# Fitting a helical minibinder around an arginine on an isochorismatase-like protein

An arginine projects from a helix of the target, an isochorismatase-like domain-containing protein from Bradyrhizobium. It offers a binder two kinds of contact: a charged tip for salt bridges and a hydrocarbon stem for packing.

Target sequence: MLADPRTSRVVLVNPARVLSAGETRERARKARESLRLLAACHEWFAVRAFAIGDLGSTAFDPSISRLSSDALDLWTDTEFIADIEASQGCCVLLGGGWVDEDILMLALQGAWLGYDVRLLLDLSCERCEGDEALVVKRLVLHGVIPTTVRQTMLEWSVQIGDRDLRQLVRQFLG

Starting minibinder, 71 residues: SALETFLRDMYMSVLHFKYRVRKAREEYVASGGKEGEGSLEGFLRKVKEAFESTVSTMAVSLALFLADVND

The predicted pose of the binder on its target:
């Protein structure tokens, strides 16, 4: 089923692990691209994004709502749950760090609670090299959809039904 | 190149800004300017929000460009 931006929410789990300038060139590049993609989610579709857990001292897009709960308490965070219920949000898209730790737990818990949970791999990092592939296989067995912000933006543009917006999104993605 | 990416991002931000303003104008015209999101006040608020968002996005584009050239 295509993601609908009106019922989609992005959650960055422990964003400090992805969005902070890394010690390596690869981590710094990932952080920069992640910031570009997050800005596009808000700019193009007004999709709400939340951050939870290890927020660090990194400058965020001010449109990202900072939750005060520990990362593993997402599904009981009163601010997040109130937003999901008020918006009839049913698609929760996870990114951040680490795929093989808090994200794995949250994705399984969210799927068990009945949410359409998706993993945004282009916004996510693994802690243990090679574990991402194992995590993805396990998540798919539980109905969690591995995807990217790039693919999701196309889905949102189709669901909105605005041909001009869809053309602009395709230009943005290249 | 990093310069080409930066210029393309800036161009796309302008195109998206124009799109947002056009949609706000269409909403204003459709409502007759009377109330809610389609009022004149609502239109002006949406234009201001679109501009502020565009400036923020352009700042991100610039930061990405500067980081790329420093690598």

That arginine, target Arg36, initially meets binder Asp9 on helix 1 and Leu64 on helix 2. All structures and binding effects here are computed rather than measured, and may be mistaken. Each round is compared with the reference, the best design so far, and substitutions carry forward only when a variant becomes the new reference.

## The middle of helix 1

In round 1, the M12Y/S13M substitutions greatly boost predicted affinity and set a new reference. Binder Tyr12 keeps methionine's contacts with target Leu168, Gln171 and Phe172 but leaves Trp44. Binder Met13 grazes target Trp44, whereas serine grazed Glu43. Binder Arg20 and Ser53 also gain polar contacts with target Glu43. An aromatic ring may suit this largely nonpolar patch, but neither substitution can take sole credit.

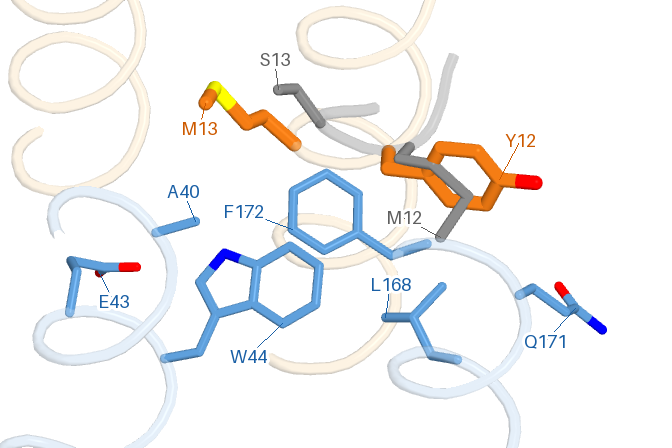
M12Y/S13M near target Trp44, Leu168, Gln171 and Phe172, with old side chains gray, new ones orange and target residues blue. The close-ups each come from a single predicted structure, whose polar contacts are dashed; the text goes by what most predictions agree on, which may be fewer bonds.

## Around target Arg36

Carrying A63F/L64I in round 2, the binder is predicted to bind much like the reference. Binder position 63 only brushes target Phe60, whether as alanine or phenylalanine. Binder Ile64 retains leucine's packing against target Arg32 and Arg36 but loses Leu35 and Phe60, suggesting some tolerance in nonpolar shape.

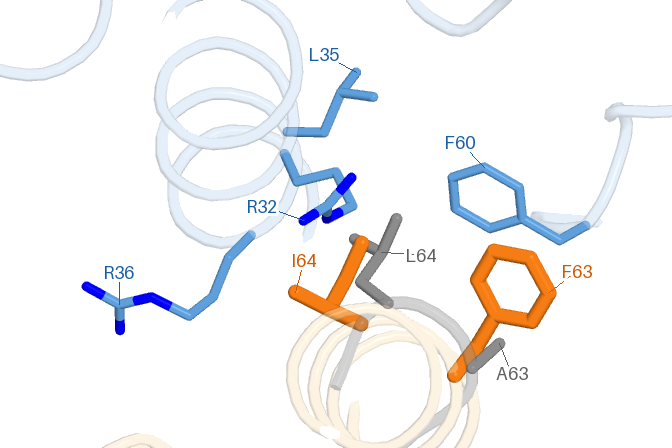
A63F/L64I with target Arg32, Leu35, Arg36 and Phe60.

What A2E/D9E does to modelled binding in round 3 is improve it, and this variant becomes the reference. Where binder Ala2 had no steady partner, Glu2 forms a salt bridge with target Arg29, though it also approaches the like-charged Glu33. Binder Glu9 preserves aspartate's bridge to target Arg36 and its contact with Phe172. The added charge pair, the longer reach at position 9, or both could be responsible.

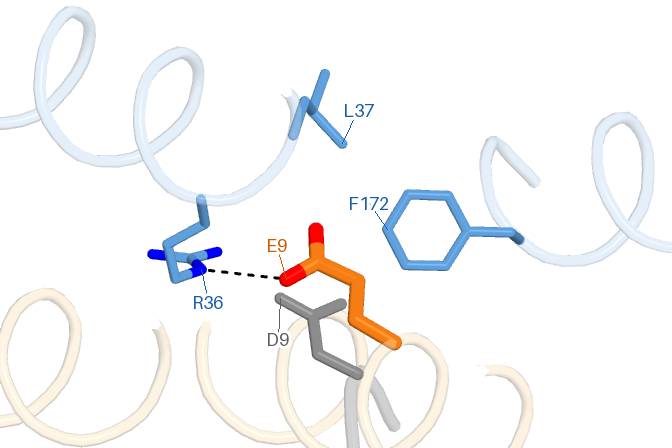
D9E beside target Arg36, Leu37 and Phe172.

For V60A in round 4, the computed verdict is unfavorable. Both valine and alanine at binder position 60 touch target Asp61, while several helix 1 contacts rearrange. Alanine probably fills the space less completely, although the contacts alone do not settle the cause.

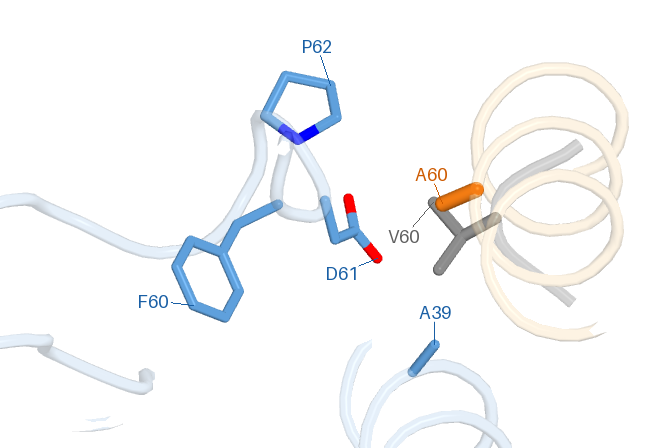
V60A among target Ala39, Phe60, Asp61 and Pro62.

Round 5 brings S61M, with predicted affinity improved over the reference, which it replaces. Binder Ser61 touched only target Arg36, whereas methionine reaches Phe172 as well. Binder Phe6 also settles against target Arg36, and binder Met13 against target Ala40 and Glu43. This single substitution plausibly works by laying a flexible, nonpolar chain between two target helices.

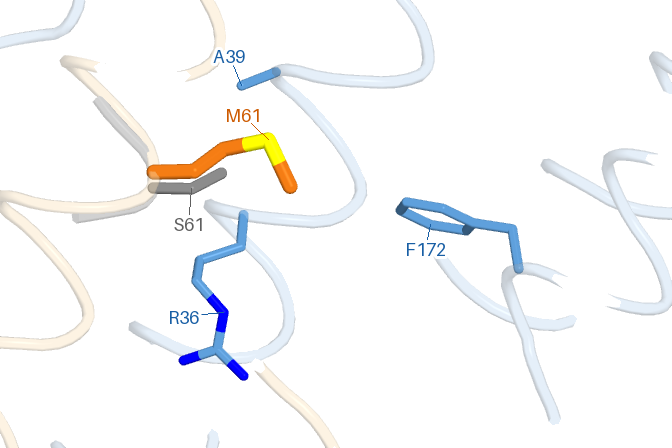
S61M with target Arg36, Ala39 and Phe172.

Versus the reference, E9N/M61W in round 6 is expected to bind far worse. Binder Asn9 still touches target Phe172 but gives up the salt bridge to Arg36. Binder Trp61 keeps methionine's partners, adding target Ala40 and a hydrogen bond to the Arg36 backbone. The missing charge or the rigid bulk of tryptophan may outweigh those additions.

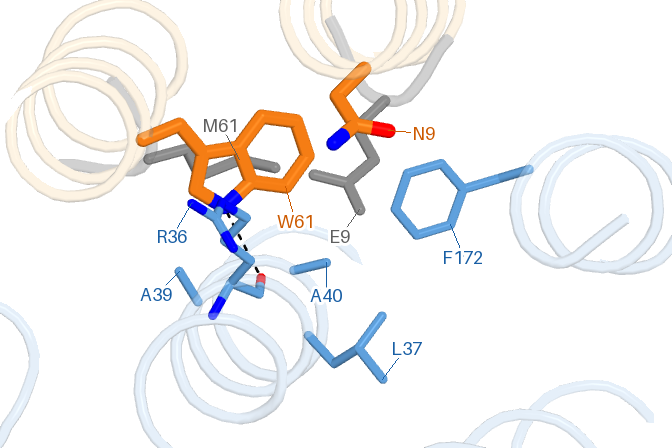
E9N/M61W around target Arg36, Ala40 and Phe172.

## The acidic patch and the arginine-rich helix

In round 7, the Y19N/L64Q substitutions compromise predicted affinity. Binder Tyr19 hydrogen-bonds to target Asp162 and lies across Asp162, Asp164, Leu165 and Leu168, while the shorter asparagine reaches only Asp164. Binder Gln64 holds on to target Arg36 but loses leucine's contacts with Arg32 and Leu35. Both changes replace packing surface with a polar amide, so either could be costly.

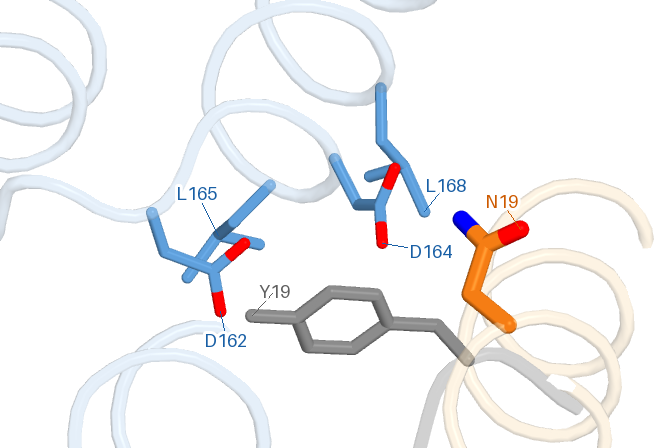
Y19N facing target Asp162, Asp164, Leu165 and Leu168.

Carrying E9R/L64F in round 8, the design is predicted to be a weaker binder than the reference. Binder Arg9 gains packing and hydrogen bonds to the backbone of target Phe172 and Leu173, but forfeits the Arg36 bridge and sits near the positive Arg150. Binder Phe64 exchanges target Arg32 for Phe60. Charge reversal is a plausible cause, though the larger ring may contribute.

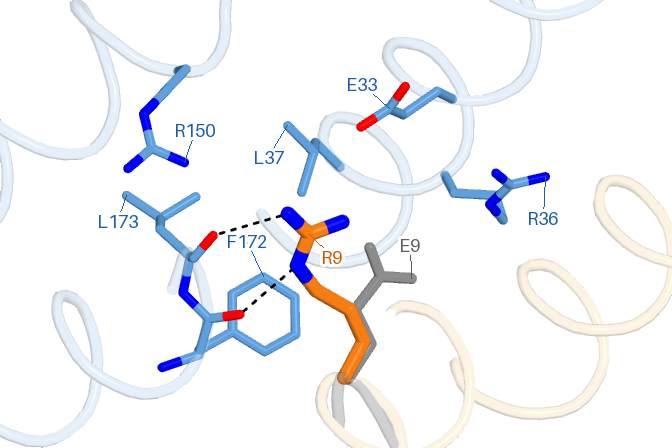
E9R with target Arg36, Leu37, Arg150, Phe172 and Leu173.

What F65W does to computed binding in round 9 is essentially nothing. Either ring at binder position 65 makes only glancing contact with target Arg36, so the extra aromatic surface apparently finds no partner.

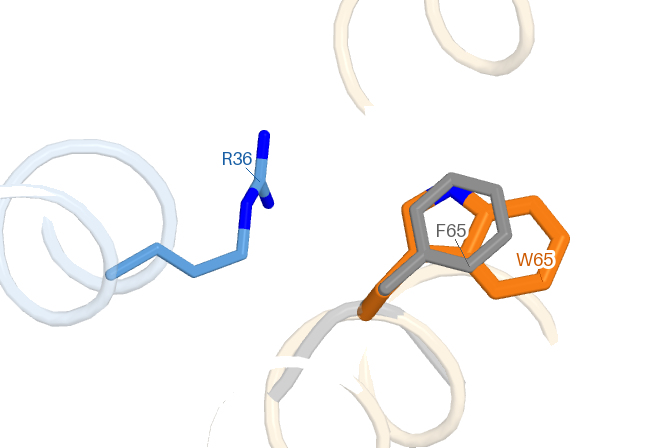
F65W and target Arg36.

## Along target Trp44 and Leu168

For Y12H/K23R in round 10, the predicted effect on binding is unfavorable. Binder His12 stays against target Phe172 but loses tyrosine's contact with Gln171, and binder Met13 slips off target Phe172. Binder Arg23 maintains lysine's salt bridge to target Asp162. The smaller, more polar ring is thus the likelier cause, though it is not tested alone.

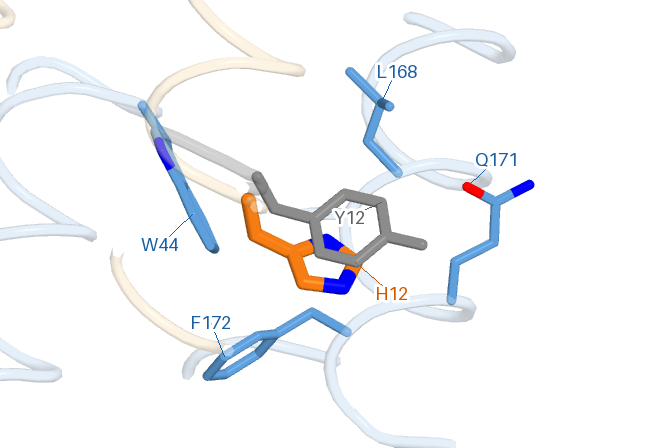
Y12H near target Trp44, Leu168, Gln171 and Phe172.

Round 11 brings H16Y, with modelled affinity retained. Binder Tyr16 rests on target Glu43 and Trp44 as histidine did, adding hydrogen bonds to Glu43 and packing against Leu168. Meanwhile binder Tyr19 loses target Leu168, and binder Met13 loses target Phe172. Local gains may be cancelled by what neighbors give up.

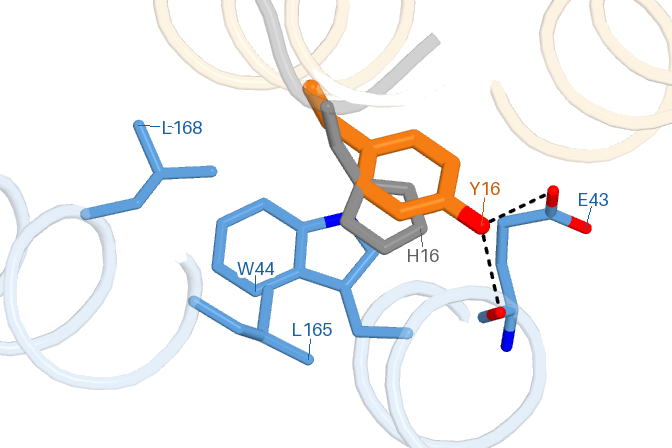
H16Y with target Glu43, Trp44, Leu165 and Leu168.

Versus the reference, Y12Q/L15I in round 12 is predicted to bind far worse. Binder Gln12 keeps target Gln171 and Phe172 and adds Trp44, while binder Ile15 touches target Leu168 as leucine did. Binder Met13 and Tyr19 lose some packing, but the contacts hardly explain so large a drop. Losing the aromatic ring, or placing a beta-branched residue in the helix, may matter.

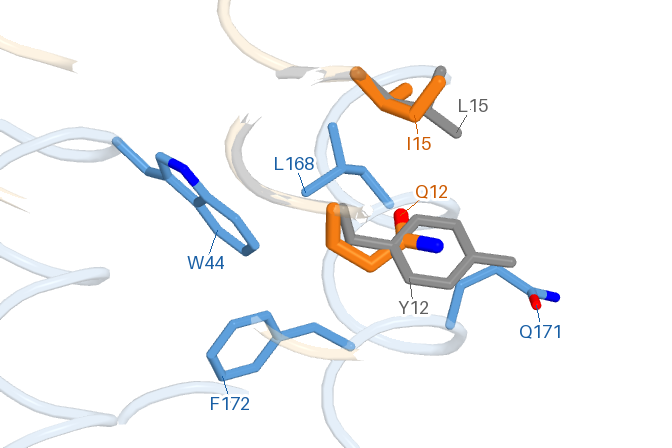
Y12Q/L15I beside target Trp44, Leu168, Gln171 and Phe172.

## The charged rim

In round 13, the E2A/A67E substitutions leave predicted affinity about the same. Binder Ala2 gives up the bridge to target Arg29 and the proximity to Glu33. Binder Glu67 adds a bridge to target Arg32, which alanine merely touched. One charge pair may replace the other, or neither may contribute much.

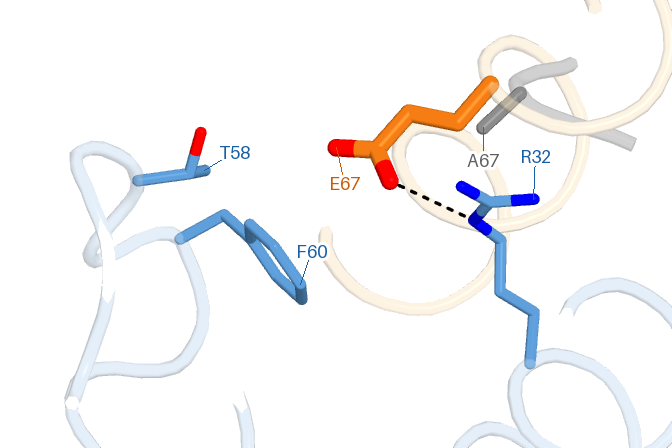
A67E with target Arg32, Thr58 and Phe60.

Carrying K23S/D71I in round 14, the binder is expected to match the reference. Binder Lys23 and Asp71 form salt bridges with target Asp162 and Arg32, respectively, and neither replacement finds a lasting partner. Binder Asp68 also loses its bridge to target Arg36. These pairs may be worth little because water competes for their charges.

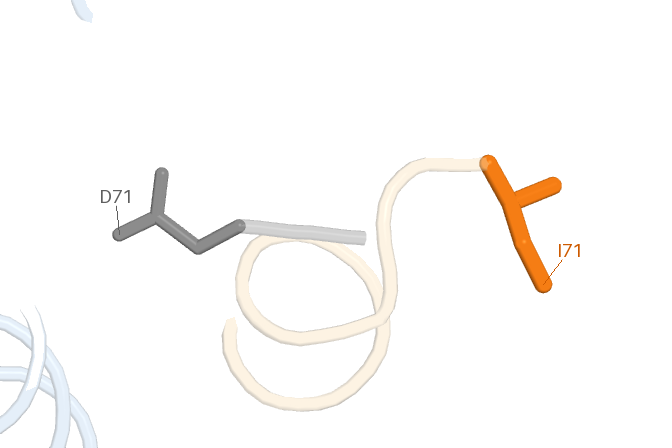
D71I, with the old binder laid onto the new pose and no target residue near enough to draw.

## The nonpolar patch beside target Phe172

What H16I does to predicted binding in round 15 is next to nothing. Binder Ile16 keeps target Trp44 and trades histidine's Glu43 contact for Leu165 and Leu168. Binder Met13 and Met61 both lose target Phe172. Position 16 seems to border polar and nonpolar surfaces, letting quite different side chains find partners.

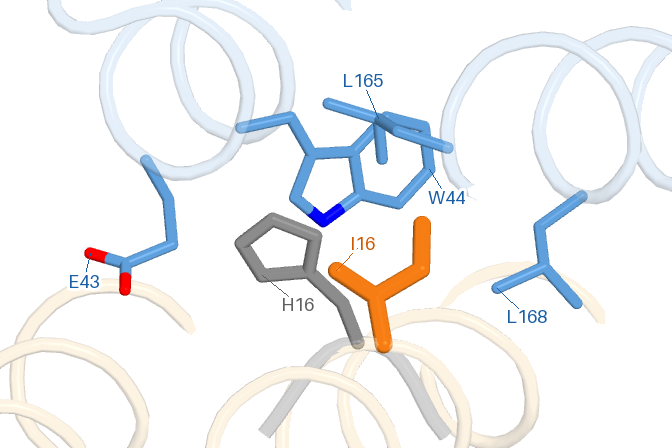
H16I among target Glu43, Trp44, Leu165 and Leu168.

For Y12M/M61S in round 16, the computed verdict is strongly unfavorable. Binder Met12 keeps target Gln171 and Phe172 and adds Leu168, while binder Ser61 retains target Arg36 but no longer reaches Phe172. Undoing round 5 probably explains part of the loss, and its size suggests that tyrosine also matters.

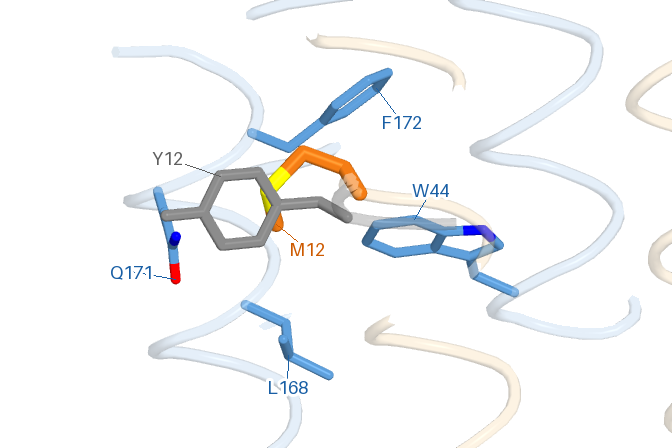
Y12M with target Trp44, Leu168, Gln171 and Phe172.

## The whole interface

The best design is the round 5 reference, A2E/D9E/M12Y/S13M/S61M. It is predicted to bind far better than the start, and its interface is modelled with confidence.

Final sequence: SELETFLREMYYMVLHFKYRVRKAREEYVASGGKEGEGSLEGFLRKVKEAFESTVSTMAVMLALFLADVND

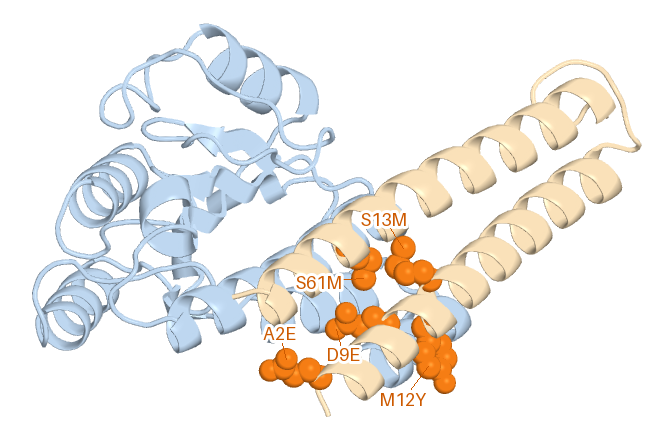
The final complex, with the target pale blue, the binder pale orange and side chains that differ from the start as orange spheres.

The predictions favor a binder that engages target Arg36 and Phe172 together, through an acidic residue at binder position 9 and methionine at 61. Single substitutions support that methionine over serine, and valine over alanine at 60. Paired substitutions point, less directly, to the acid at 9, tyrosines at 12 and 19, and an aliphatic residue at 64. Binder positions 16 and 65 tolerate the replacements tried, and some rim salt bridges appear dispensable.

The changes to avoid, by these predictions, are removing or reversing the charge at binder position 9, shrinking the side chains at 12, 19, 60 or 61, and adding bulk or hydrogen bonds at the expense of the existing fit around target Arg36 and Phe172.